The target is the S-adenosylmethionine decarboxylase proenzyme from Myxococcota, the precursor of an enzyme of polyamine synthesis. Its site is a largely helical surface where nonpolar side chains lie between charged ones. Every structure and binding effect described here is a computed estimate, and none has been measured.

Target sequence, possibly a single domain: MVGTRGRHLVVEYHGCKSTHLDDQAFIRELLCEAAEAAGATVLAVHVHGFEPQGVAGVAVLAESHLSIHTWPEVGYVAADLYTCGDCVPQRAHDVLVAALQAQRCEVMELARGVPGGERSLGLVRLHTENLEPPRVFSRPVAVSEVASADQPEAADARADEAASSASRSRS

Starting minibinder: MSLLKLIRKYVEVVDRLAELAREAKTEEEKEKVRRKLEEAIEYFEEKSKDPKMYNARGILVALRRVLAELEQ

In silico complex, binder last:
């Protein structure tokens, strides 16, 4: 039974800066492009929008599936990137990192459907990826320009602190 | 071309450069790959200065990872 082996990435995307996390058309296209990057064949895509916001989506693949669930209010996205055969789910992950503009990722890789033993499931690795902050925010926004119309929100300051702390902890 | 399709093509470029880096055996081959990586990095560094091109930063991080691995 040679056709059951697969790779499954379970991924947490944190600090996502994309303004499209609540955009169902964006999420639908994202699943398709991620699947294409992995070398998979998309059979069907289903996307559902939630109240007050958030999107869930599933791409059914000839090679298994991709799934995604977004929390725009937090900038958090959870995904399953599961493929079999010669597919490379790492490429789907790379597309998601860029498209979601994630600042930090937690990645669990599983071997699935492994033949010939007592277990068909294996943990390959669990790791964190810390990404560089955007250049636009490489220095504090000029808050000393008091009375400027475009002042930063508290959420932006919180995001900058989280990104800086995560980067330092990796060194 | 849509933004997401462009991102996928950039990921494919990074993956191809990573493959070339793994296949390079001679110093001449490694230097050719290094030059390609450095040119791509410069391109995305310039792109990442534009707030509308925020997505370029993810690609830049991936390219820098490949360059670091090549130089080991």

The binder's first helix supplies most of the starting interface. Its Leu4, Ile7 and Val11 pack against the target, while Arg8 and Asp15 form salt bridges with target Glu33 and Arg91, respectively. Mutated positions always belong to the binder.

## Step 1: Arg8Ser and Pro51Ile

Where Arg8Ser and Pro51Ile are made, predicted affinity falls. Arg8 lies against target Glu33, Glu36 and Ala37, whereas the short, neutral serine only grazes Glu33 and Val95. Loop position 51 makes no steady contact in either form. The pose shifts and binder Arg65 pairs with target Asp94. Losing the Arg8 salt bridge is a plausible cause, though the mutations are not separated.

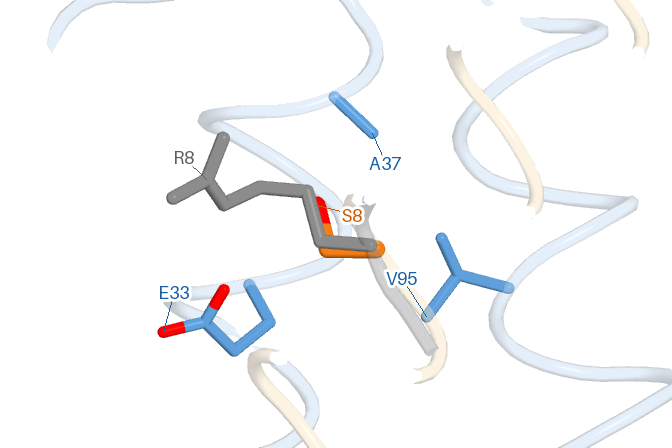
Arg8Ser near target Glu33, Ala37 and Val95, with the old side chain gray, the new one orange and target residues blue. The close-ups each come from a single predicted structure, whose polar contacts are dashed; the description keeps to bonds found in a majority of the models.

## Step 2: Arg8Tyr and Asp15Ser

The predicted effect of Arg8Tyr with Asp15Ser is strongly detrimental. Both replacements are neutral, so neither can keep the salt bridge to target Glu33 or Arg91. No reliable binding arrangement emerges, and the loss cannot be divided between them.

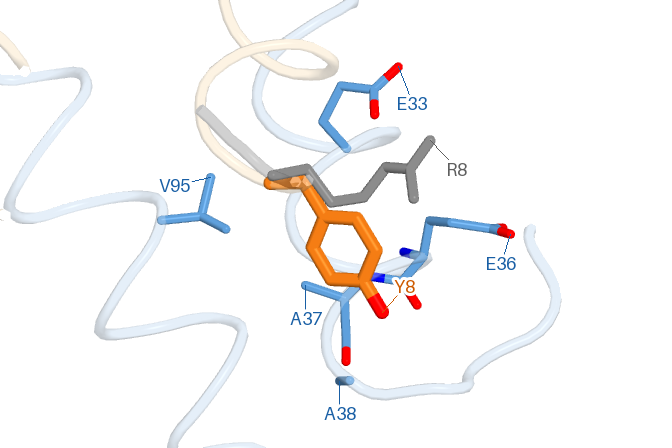
Arg8Tyr overlaid on the earlier pose, near target Glu33, Glu36 and Ala37.

## Step 3: Leu4Met and Arg57Asp

Leu4Met with Arg57Asp is expected to weaken binding greatly. Leu4 rests on target Phe26, Glu29, Leu30 and Glu33, and Arg57, in the third helix, on target Pro134. The variant cannot be placed with confidence. Methionine is nonpolar but more flexible, while aspartate shortens position 57 and reverses its charge; either could contribute.

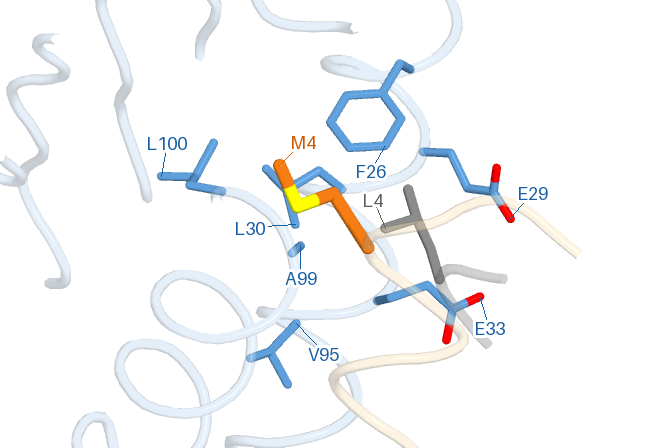
Leu4Met overlaid on the earlier pose, near target Phe26, Glu29, Leu30 and Glu33.

## Step 4: Leu3Phe

Set against the running best, still the starting design, the Leu3Phe variant has inferior predicted binding. Leu3 has no steady target contact, and the new ring merely brushes target Phe26. The pose shifts, with binder Asn55 packing against target Ala98. These contacts do not explain the decline.

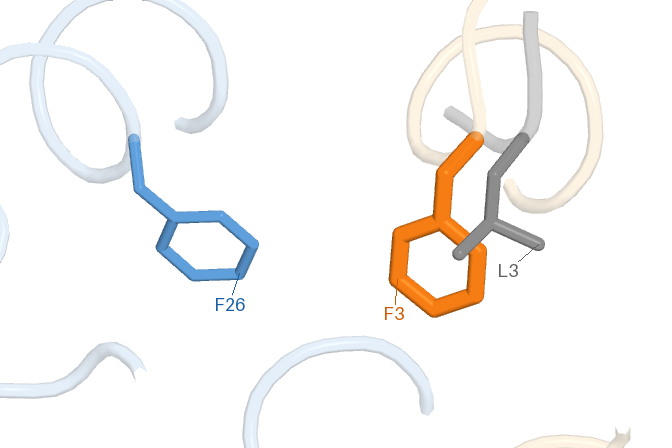
Leu3Phe beside target Phe26.

## Step 5: Glu39Ala

In predicted binding, Glu39Ala leaves the binder on par with the running best. This second-helix glutamate has no consistent partner, and in a shifted pose alanine just reaches target Ala159 and Ala162. There appears to be little to lose or gain, and the mutation is not kept.

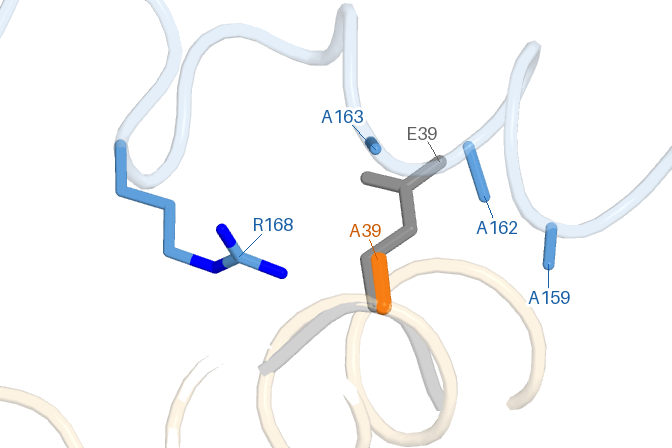
Glu39Ala near target Ala159, Ala162 and Ala163.

## Step 6: Glu45Ile

With Glu45Ile, modelled affinity is roughly preserved. The pose is different, but neither the acid nor its nonpolar replacement steadily engages the target from this second-helix position. Glu45 stays.

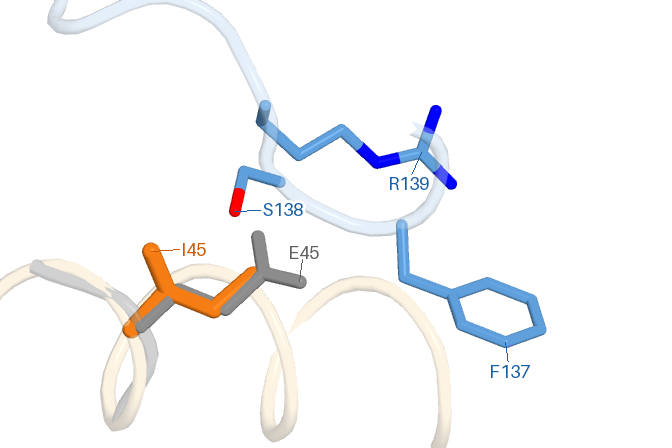
Glu45Ile with target Phe137, Ser138 and Arg139.

## Step 7: Arg65Gln

The computed effect of Arg65Gln on binding is detrimental. Neither residue holds a steady contact from the third helix, and the variant adopts another pose. Glutamine cannot form the salt bridge to target Asp94 seen in step 1, but the running best also lacks it, so that explanation is tentative.

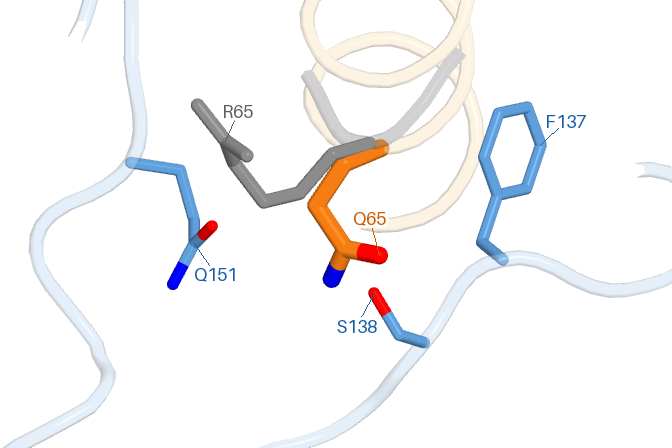
Arg65Gln with target Phe137, Ser138 and Gln151.

## Step 8: Ile7Arg and Asp15Trp

Ile7Arg with Asp15Trp is expected to weaken binding severely. Ile7 occupies a nonpolar patch of target Val95, Ala98 and Ala99, a poor setting for a charge, and tryptophan cannot replace the ionic pairing of Asp15 with target Arg91. No dependable pose results, and either mutation might be responsible.

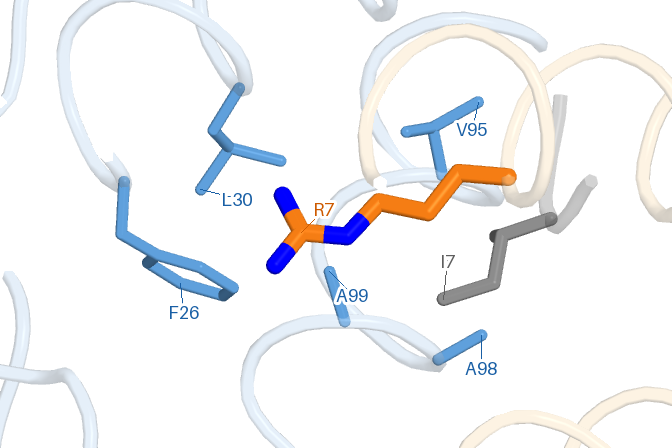
Ile7Arg overlaid on the earlier pose, near target Val95, Ala98 and Ala99.

## Step 9: Leu4Glu

The Leu4Glu variant is essentially indistinguishable from the running best in predicted binding. It sits differently, however, with Glu4 against target Leu131 and away from the patch around Phe26 and Leu30. The tie therefore seems to reflect another way of docking, and does not show that this patch accepts an acid. Leu4 is retained.

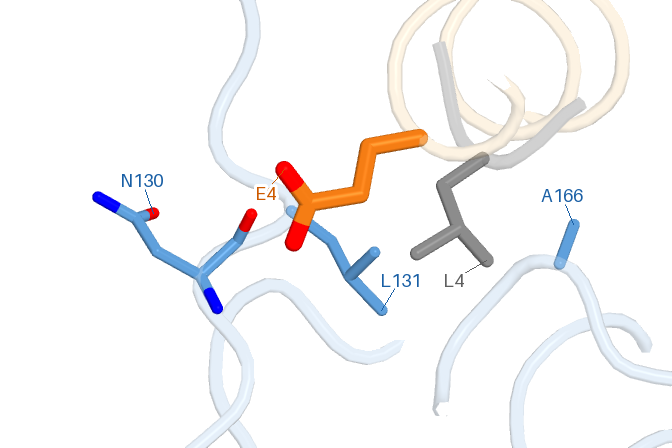
Leu4Glu near target Asn130 and Leu131.

## Step 10: Arg8Val

Arg8Val is predicted to make the binder far inferior to the running best, and no credible pose is found. Valine has neither the reach to span target Glu33, Glu36 and Ala37 nor the charge to pair with Glu33, and it is less favorable in a helix. This single mutation isolates the importance of Arg8, in agreement with the serine and tyrosine variants.

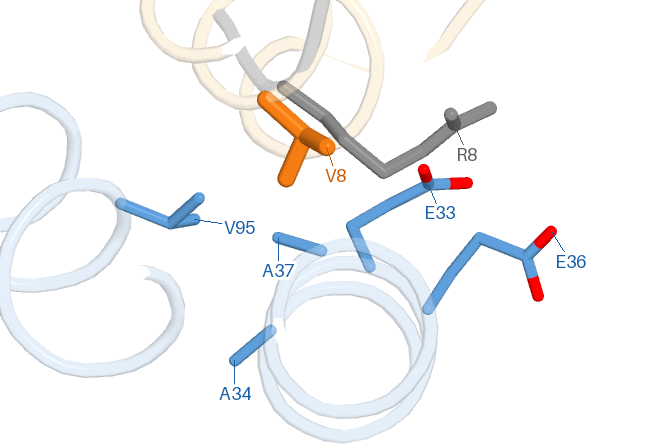
Arg8Val overlaid on the earlier pose, near target Glu33, Glu36 and Ala37.

## Step 11: Ser48Thr

Where Ser48Thr is made, computed affinity stays about level. Neither small hydroxyl residue in the second helix makes steady contact with the target. The pose shifts and binder Arg65 again pairs with target Asp94, without a net gain. The mutation is not carried forward.

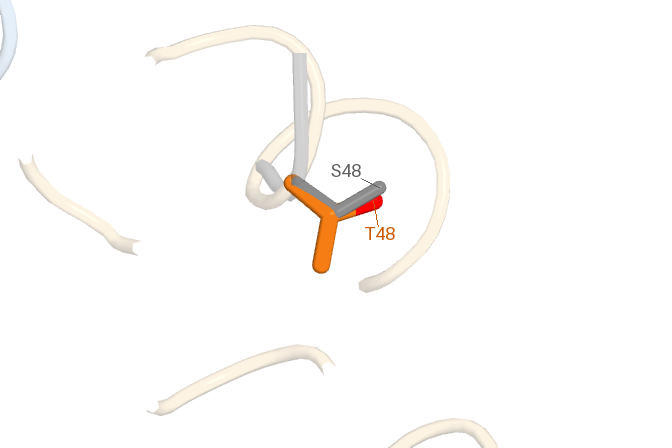
Ser48Thr, with no target residue close enough to be drawn.

## Step 12: Val11Ile and Glu45Asp

The predicted effect of Val11Ile with Glu45Asp is favorable. Although the pose changes, Ile11 meets the same target residues as valine: Arg91, Asp94 and Val95. Its extra carbon may fill the space between them more fully. Position 45 remains without steady contact, which points toward Ile11, but neither mutation is tested alone. Both enter the new running best.

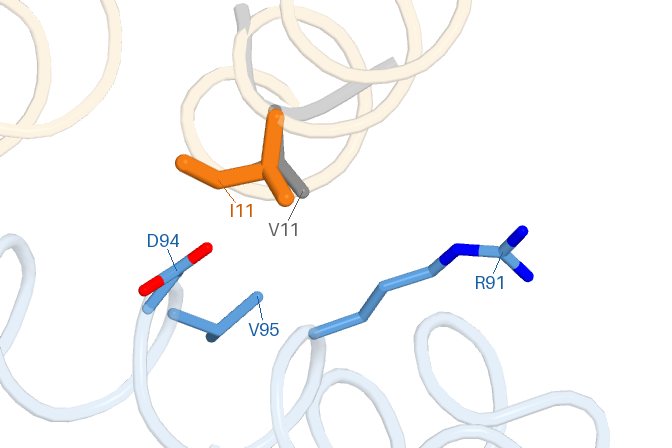
Val11Ile against target Arg91, Asp94 and Val95.

## Step 13: Asn55Tyr

Asn55Tyr is expected to improve binding. In the running best, this third-helix asparagine hydrogen bonds to the backbone of target Ala98 and to Gln101, which it also rests against. Tyrosine gives up those bonds and packs against Ala98 in a shifted pose. Covering nonpolar surface with a ring may be worth more here than hydrogen bonds that compete with water. Tyr55 is carried forward.

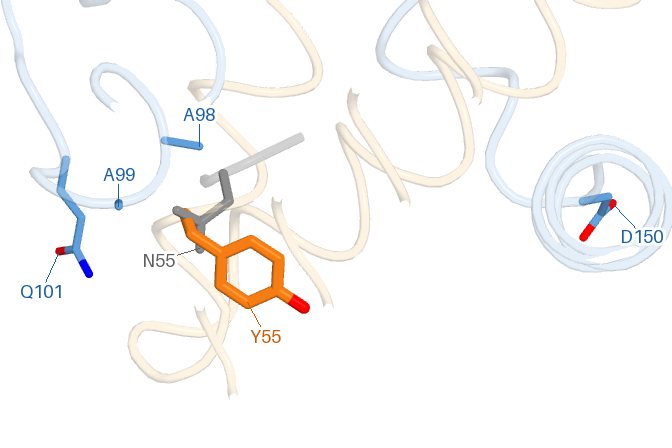
Asn55Tyr near target Ala98, Ala99 and Gln101.

## Step 14: Lys9Glu

Compared with the running best, the Lys9Glu variant shows inferior modelled binding. Neither residue at this first-helix position has a steady target partner. The pose shifts and binder Arg57 meets target Pro133, which does not account for the loss. Reversing the charge beside Arg8 may disfavor approach to the nearby target glutamates.

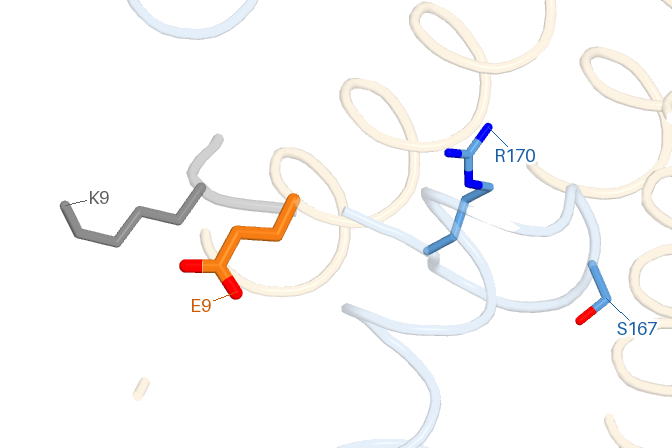
Lys9Glu with target Ser167 and Arg170.

## Step 15: Leu4Asn and Asp15Lys

In predicted binding, Leu4Asn with Asp15Lys puts the binder far below the running best. In a different pose, position 4 exchanges target Phe26, Glu29 and Leu30 for Leu131. Lys15 loses the salt bridge to target Arg91 and scarcely reaches Gln101. Because Leu4Glu makes a similar move without penalty, repulsion between lysine and Arg91 is the likelier cause, though it is not isolated.

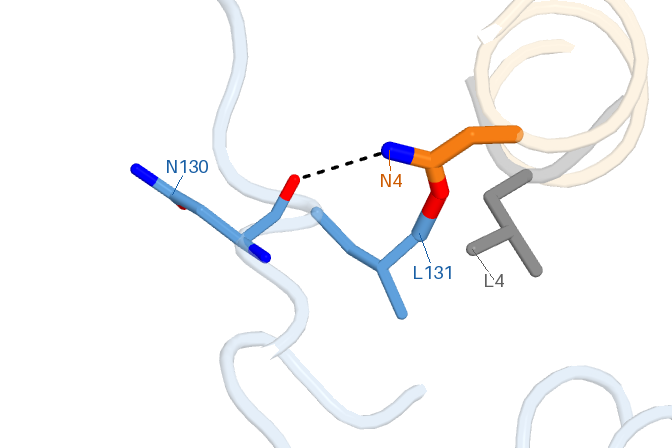
Leu4Asn near target Asn130 and Leu131.

## The resulting design

The overall best carries Val11Ile, Glu45Asp and Asn55Tyr. It has a confidently modelled interface and far better predicted binding than the start.

Final sequence: MSLLKLIRKYIEVVDRLAELAREAKTEEEKEKVRRKLEEAIEYFDEKSKDPKMYYARGILVALRRVLAELEQ

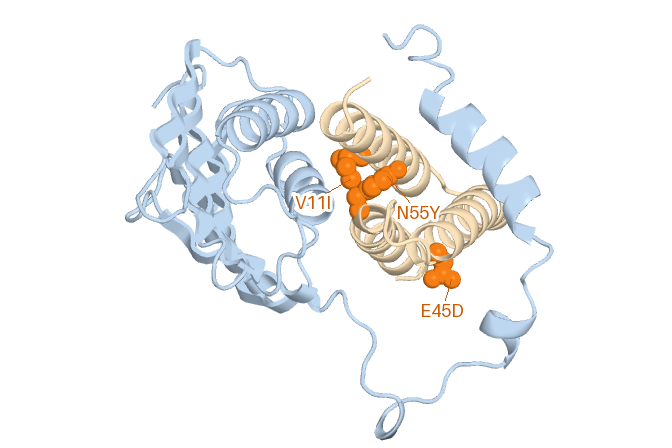
The final complex, with the target pale blue, the binder pale orange and side chains that differ from the start as orange spheres.

The predictions favor a first helix with nonpolar side chains held between complementary charges. Ile7 covers target Val95, Ala98 and Ala99, and Ile11 fits against Arg91, Asp94 and Val95. Leu4 covers target Phe26 and Leu30, although glutamate is tolerated there in another pose. Position 8 calls for a long, positive side chain facing target Glu33. Position 15 appears to need an acid facing target Arg91, though it is only ever changed alongside another residue.

On the third helix, the predictions favor tyrosine at 55 against target Ala98 and arginine at 65, which in the final model pairs with target Asp94. Binder Tyr54 adds a hydrogen bond to target Gln103, and Val61 rests on target Leu131. The changes to avoid are replacing Arg8, removing the charge at 65, and placing phenylalanine at 3 or glutamate at 9. On less direct evidence, so are removing the acid at 15 and putting a charge at 7.